# Designing a nanobody against a tRNA methyltransferase

The target is tRNA (guanine-N(7)-)-methyltransferase from an Acidobacteriota bacterium.

Target sequence: MISRQRTGHRAVTCSQGFCEARLNDLSAGQGVDSLFPIRRPLELEIGCGKGRFIIRSAVAYPDRNFLAVEVARRFHNIALRRANSRQLANLRLLCTDAKFLIRHVLADASLRAVHILFPDPWPKTRHKKRRMLQPDLLHALLRVLEDDGCLHIATDHQEYWEAILVAVAGVPELVRMSRFTLDDRLPVGELGHTNYEVKYRRTGRVINQGTWRRRGRKEKPGEGDSPGR

Starting nanobody, numbered sequentially along the chain: QVQLVESGGGLAQAGGSLRLSCAASGRTSSIDAMAWFRQPPGKEREFVAAGTWSMSYTYYADSVKGRFTISRDNAKNTVYLQMNSLKPEDTAVYYCAAILSTPPPGSDDSRYWGQGTQVTVSS

Structure prediction before any mutation:
Amino acid sequence: MISRQRTGHRAVTCSQGFCEARLNDLSAGQGVDSLFPIRRPLELEIGCGKGRFIIRSAVAYPDRNFLAVEVARRFHNIALRRANSRQLANLRLLCTDAKFLIRHVLADASLRAVHILFPDPWPKTRHKKRRMLQPDLLHALLRVLEDDGCLHIATDHQEYWEAILVAVAGVPELVRMSRFTLDDRLPVGELGHTNYEVKYRRTGRVINQGTWRRRGRKEKPGEGDSPGR
Amino acid sequence: QVQLVESGGGLAQAGGSLRLSCAASGRTSSIDAMAWFRQPPGKEREFVAAGTWSMSYTYYADSVKGRFTISRDNAKNTVYLQMNSLKPEDTAVYYCAAILSTPPPGSDDSRYWGQGTQVTVSS
């Protein structure tokens, strides 16, 4: 049945030109696909900040759906204002905890890609437990990524990058790709810079970045041999 | 190309110790991280421990934390897994893995595996 439910409490379902999503609608058993008028390959950005990357992505790829999560209300509201000014039917923004979304709301194998761009580095030793990119998140992402789905990570914090490499090393289902495919999706020089990437180019800081493919669920062990000799 | 040769496996009694070695050769300058995995009988391969090439960061599975230590000899391209307080459930084929910063040309995988070494812990 496709008919709308009549309720005074449903604020966001198939919102036309209004990109806000609400956790309550998702908690009521609605799948995230119901947020979009057309089912398409779905990509997630964790910590979208003011929304520059995810809004540009939704404009550039109308054949995909985009979901962004940001825990900071102030940044979420800015991203939402920017997104609504473009009336993007393929973009929805949530203000909630990303781990809750991934563990309890997103369905198995529902994401084509996940983007984690310039996450907070929490440099003090006692604060490193607050870091988003930990093994527990990586394992949770394995459930929600589709076969051959990709995880894209970028950071300008060298020490955090080393911690990320160790965390991913423990997850053999994530295969490091030979190129950073985010650059391929965001044309340099015309459209596709993140807020952090624009800042980096002005300051000259080095960006560490990588793309990992989720190994297919039926893909057999024994990978890692090089076709060399 | 990177080649990995594990050694040091064998039979141990519960409460005993073993030290596994993983000698890396070839294009080791591309290694970002080293890891140990194990495959218990009848089970899938599972994570044990990992470290950056410098060992500035290490991470352990909860089941081995406090008992196993990953390390590297700074003068050699050899990574170790020191296994203390061994339990029968540690019985497995242990694999060393090298994770390169990029896949080699003609490959879509940056992870290299050794052939494995058997560890058997009797009660």

Every structure and binding outcome described here is computed, and none has been measured.

## The edges of the binding loops

Round 1 changes the binder's S to L at position 56, D to W at position 108 and Y to T at position 112. The old residues only graze the target: S56 at E162, D108 at V175, R176 and R213, and Y112 at S226. Can such light contacts be replaced?

The combination is predicted to be strongly deleterious, so the starting design remains the current lead. The model finds no reliable binding pose. Tryptophan may be too bulky here, but no single edit can be blamed.

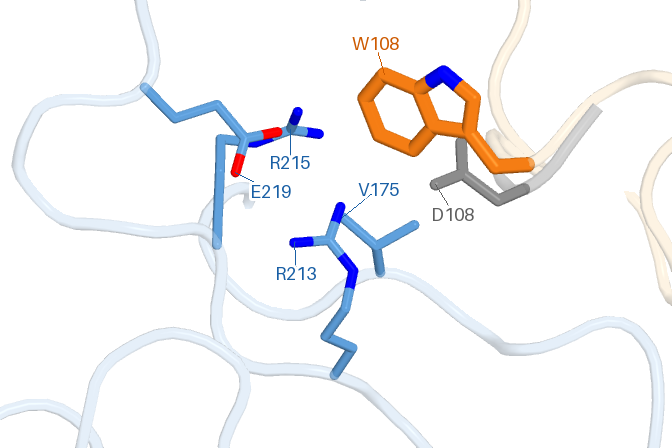
D to W at position 108 near target V175, R213, R215 and E219, with the old side chain gray, the new one orange and target residues blue. These views use one predicted model apiece and draw its polar contacts as dashes; a bond that most other predictions lack is treated as absent in the text.

In CDR1, the binder's D32 rests against target L165. What happens in round 2, with D to E at position 32?

Predicted affinity rises sharply, and this design becomes the current lead. E32 keeps the L165 contact and forms a salt bridge with target R176, probably because its extra methylene carries the charge within reach. Binder P103 and S110 also engage R176.

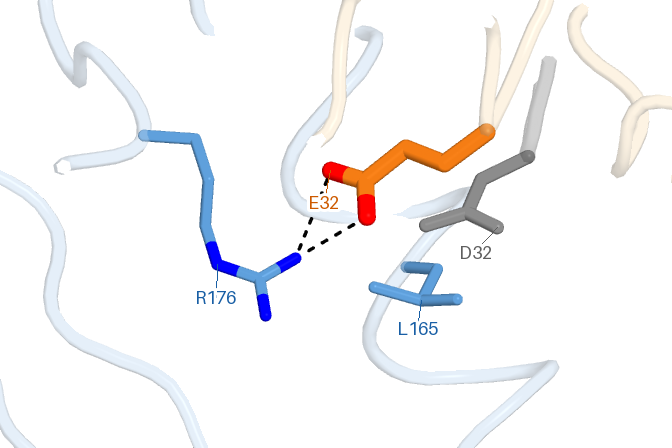
D to E at position 32, with target L165 and R176.

Round 3 combines Y to P at position 59, D to F at position 109 and Y to I at position 112. Binder Y59 lies against target P135 and V166, D109 pairs with target R215, and Y112 has no lasting contact. How does the complex respond?

The edits are predicted to destabilize it greatly and are dropped. No dependable pose emerges. Phenylalanine cannot form the salt bridge, and proline may distort the strand leaving CDR2; either could contribute.

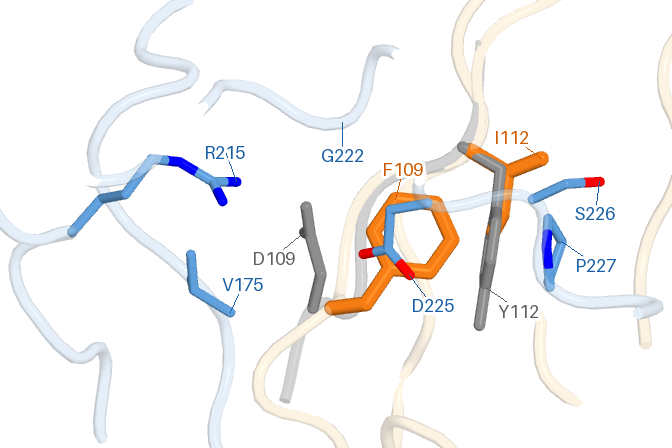
D to F at position 109 and Y to I at position 112, overlaid on the earlier pose near target V175, R215 and P227.

The binder's S29 makes no persistent contact with the target. Does round 4, S to F at position 29, matter?

By the model, this variant is far less likely to bind, and it is discarded. F29 makes no persistent contact either, so contacts do not explain the result. A change in the shape of CDR1 is one possibility.

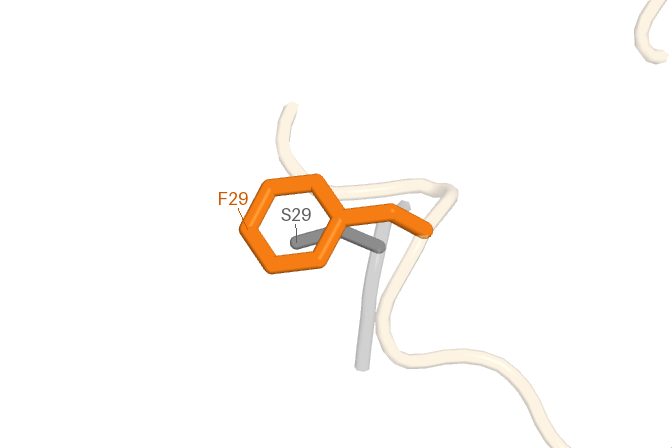
S to F at position 29, with no target residue close enough to draw.

## CDR2 and the base of CDR3

Round 5 makes G to R at position 51, S to R at position 56 and S to Y at position 110. In the current lead, G51 brushes target V166, S56 hydrogen-bonds to target E162, and S110 sits against target R176, bonding to its backbone. What do larger side chains do?

Predicted affinity falls steeply, leaving the current lead in place. The model cannot settle on a pose, which suggests crowding at one or more of these sites.

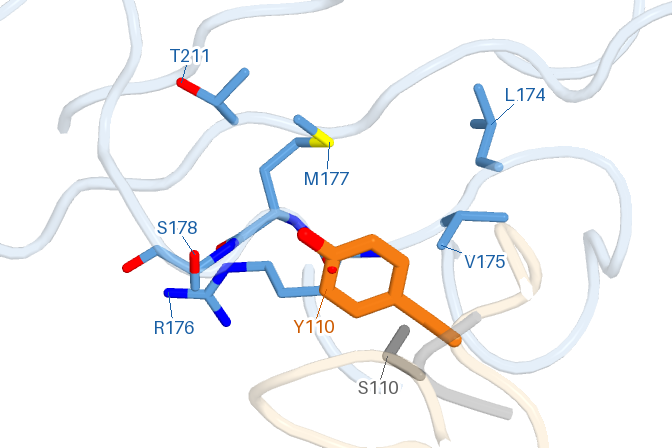
S to Y at position 110, overlaid on the earlier pose near target V175, R176 and M177.

Binder Y59 touches target P135 and V166, while Y112 has no steady partner. Binder R111 lies on target A169 and P172 and hydrogen-bonds to the backbone of V168, A169 and V171. What follows in round 6 from Y to F at position 59, R to F at position 111 and Y to F at position 112?

The set is predicted to be highly deleterious and is not kept. Again no pose is trustworthy. Phenylalanine cannot supply arginine's hydrogen bonds and may fit poorly in its place, though the edits are not separated.

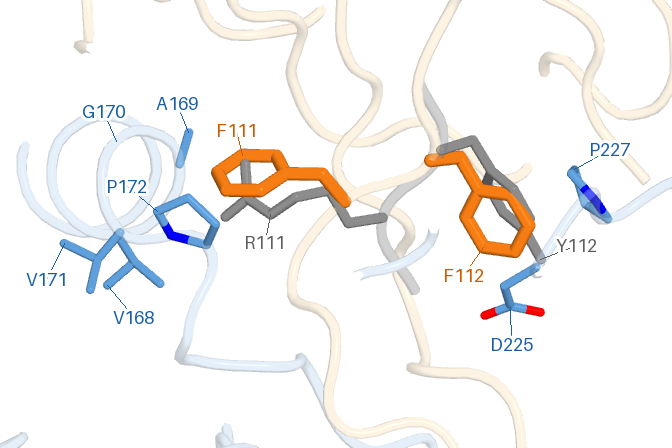
R to F at position 111 and Y to F at position 112, overlaid on the earlier pose near target A169, V171 and P172.

Round 7 brings Y to R at position 57, T to R at position 102 and R to T at position 111. Binder Y57 covers target E159, E162, A163 and V166, T102 touches target S178, and R111 holds the helix end around target A169. How does this redistribution of charge fare?

It is predicted to stabilize the complex greatly, and all three edits enter the current lead. R57 forms a salt bridge with target E159, though it approaches the positive K128 and R131. R102 still touches S178, T111 only grazes target R215, and binder W113 gains contact with target D225. The salt bridge may help, but the credit is shared. R111's hydrogen bonds appear dispensable.

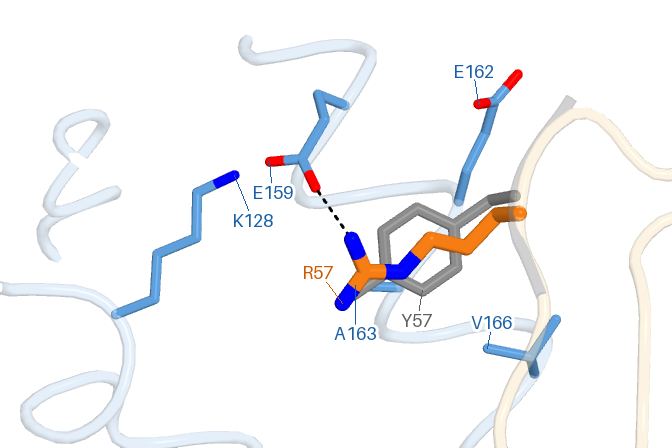
Y to R at position 57, with target K128, E159, E162, A163 and V166.

What comes of round 8, with R to S at position 57, T to M at position 58 and D to E at position 109? Beforehand, binder R57 pairs with target E159 near K128 and R131, T58 skims target V166, and D109 pairs with target R215 near E219.

Predicted affinity rises, and this becomes the current lead. S57 touches only target E162, shedding both the salt bridge and the nearby like charges, while M58 still skims V166. E109 keeps R215 and reaches target G222 and E223. Binder T111 gains a backbone hydrogen bond with E223, Y112 touches E223, and R45 meets target P227. Closer engagement of this target loop plausibly explains the gain.

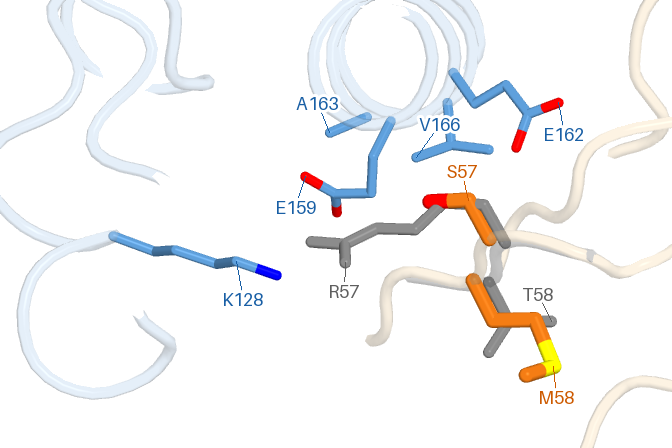
R to S at position 57 and T to M at position 58, with target K128, E159, E162, A163 and V166.

## Around target R176 and the neighboring helix

Round 9 tries E to T at position 32, S to T at position 57 and L to M at position 100. Binder E32 touches target L165 and pairs with R176, S57 touches target E162, and L100 grazes R176. Which way does the prediction move?

The variant is less likely to bind, by the model, and is set aside. The pose shifts: T32 touches target E162 and L165, T57 moves to A163, and M100 grazes L165 and R176. Binder F37 leaves target G170 and P172. Losing the R176 salt bridge is a likely cause, consistent with round 2.

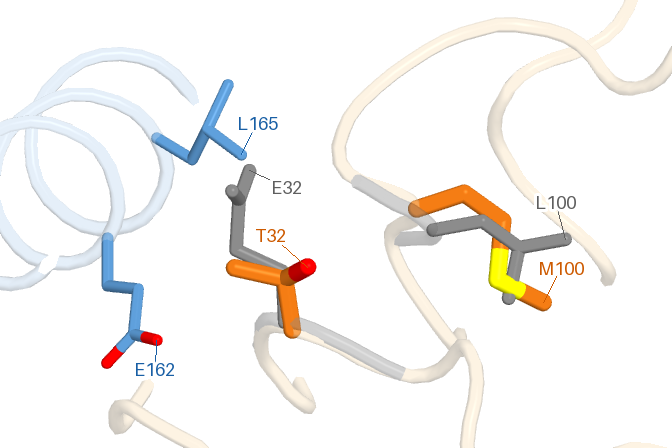
E to T at position 32 and L to M at position 100 near target E162 and L165, with the old binder overlaid on the new pose.

Binder S57 touches target E162, R102 skims target R176 to S178, and E109 contacts target R215, G222 and E223. What if round 10 makes S to R at position 57, R to T at position 102 and E to D at position 109?

These reversions are predicted to be deleterious, so the current lead stands. R57 regains target E159 but again approaches K128, and T102 touches S178. D109 keeps only R215, and binder T111 loses its bond to E223. This fits the idea that glutamate's length helps secure the target loop, without isolating it.

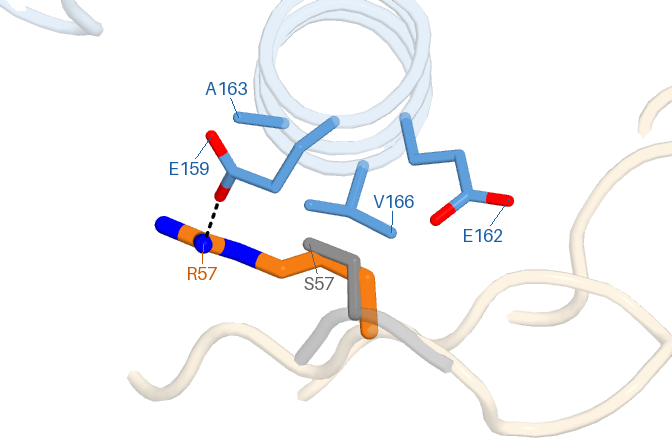
S to R at position 57, with target E159, E162, A163 and V166.

Round 11 alters CDR3 with S to L at position 101, P to T at position 103 and D to E at position 108. Binder S101 hydrogen-bonds through its backbone to target R176, P103 rests on target M177, and D108 grazes target V175 and R213. What is the effect?

Predicted affinity falls, and the edits are dropped. L101 lacks the hydrogen bond, T103 only brushes target S178, and E108 remains marginal. Binder E109 and T111 both release target E223. Since leucine offers the same backbone groups as serine, the loop has probably changed shape.

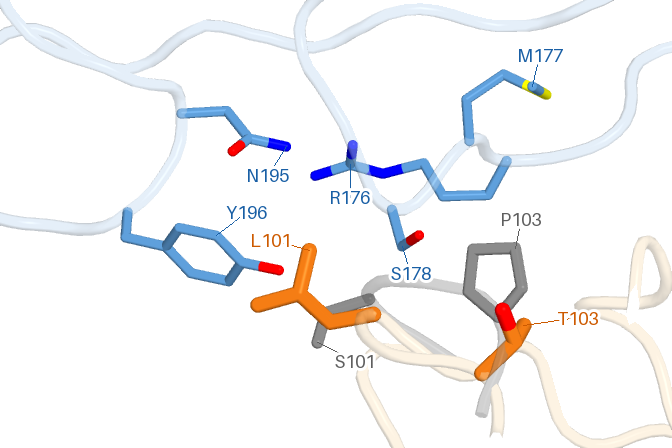
S to L at position 101 and P to T at position 103, with target R176, M177 and S178.

How does round 12 fare with only P to F at position 103, where the binder's proline rests on target M177?

This edit is predicted to destabilize the complex and is not retained. F103 touches both M177 and S178, but binder E109 loses target G222, and T111 and Y112 lose target E223. Proline's rigidity may hold CDR3 in shape for those more distant contacts.

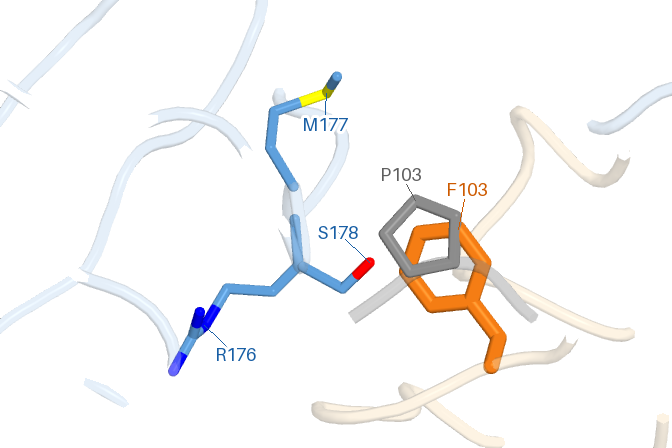
P to F at position 103, with target R176, M177 and S178.

## The binder's face over target V166

Round 13 combines A to P at position 50, T to N at position 52 and E to Y at position 109. Binder A50 sits on target V166, T52 touches target E162, and E109 pairs with target R215 beside G222 and E223. What does the model make of this?

It finds the variant much less likely to bind, so the current lead is unchanged. In a different pose, P50 has no steady contact, N52 hydrogen-bonds to E162, and Y109 lies along target R176 to S178. The lost salt bridge or proline's backbone constraint could be responsible.

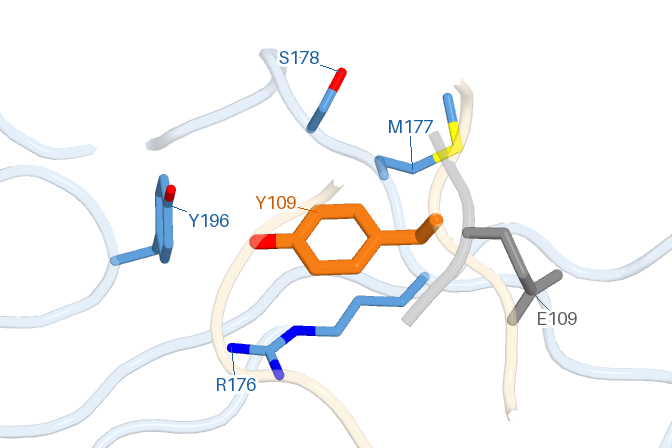
E to Y at position 109 near target R176, M177, S178 and Y196, with the old binder overlaid on the new pose.

Binder Y59 lies against target P135 and V166. Does removing its hydroxyl in round 14, Y to F at position 59, make a difference?

The edit is predicted to be neutral, and the current lead keeps tyrosine. F59 makes the same contacts, although binder R45 loses target P227. The ring seems sufficient for this nonpolar patch, hinting that the other edits drove the round 6 result.

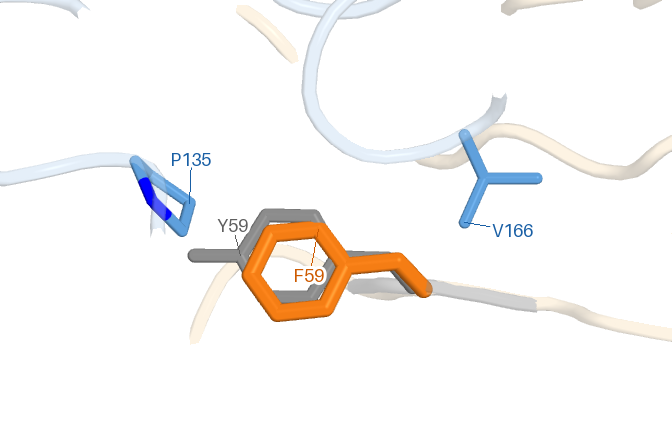
Y to F at position 59, with target P135 and V166.

Round 15 makes A to W at position 50, where the binder's methyl group meets target V166. What does a large ring do here?

Predicted affinity falls drastically, and the edit is rejected. No convincing pose is found, probably because tryptophan cannot fit between the binder and the target helix.

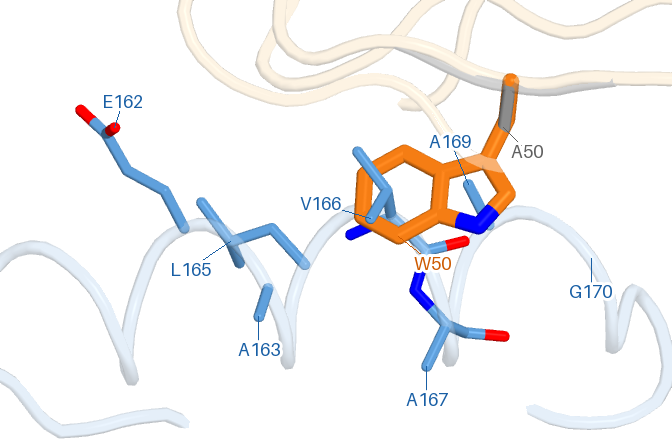
A to W at position 50, overlaid on the earlier pose near target L165, V166, A169 and G170.

## What this target wants from a binder

The best design comes from round 8 and is predicted to be far more likely to bind than the start. It carries E32, S57, M58, R102, E109 and T111.

Final sequence: QVQLVESGGGLAQAGGSLRLSCAASGRTSSIEAMAWFRQPPGKEREFVAAGTWSMSSMYYADSVKGRFTISRDNAKNTVYLQMNSLKPEDTAVYYCAAILSRPPPGSDESTYWGQGTQVTVSS

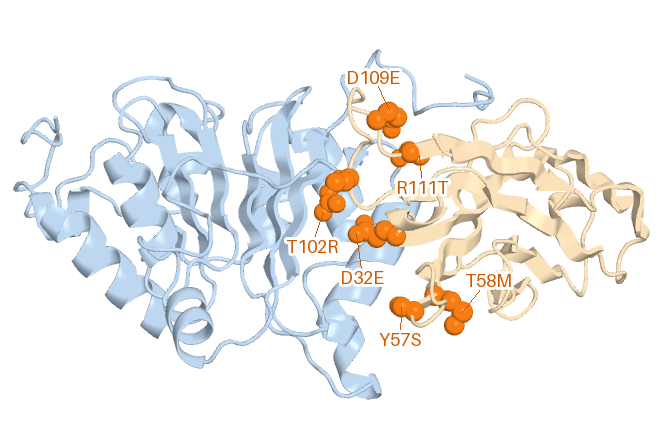
The whole final complex, with the target pale blue, the binder pale orange and side chains that differ from the start as orange spheres.

The predictions favor acidic side chains facing the target's arginines: glutamate at binder position 32 for R176 and, less firmly isolated, glutamate at 109 for R215 and the loop at G222 and E223. Along the target helix, they favor a small residue at 50 against V166 and an aromatic ring at 59 against P135 and V166. The best design also has small polar residues at 52, 56 and 57 beside target E162, with framework F37 and F47 covering target G170.

In CDR3, the predictions favor keeping P103 on target M177, along with the backbone hydrogen bonds to target R176 and E223. They argue against bulky rings at binder positions 29, 50 and 103, and against edit combinations that remove the negative charge at 32 or 109.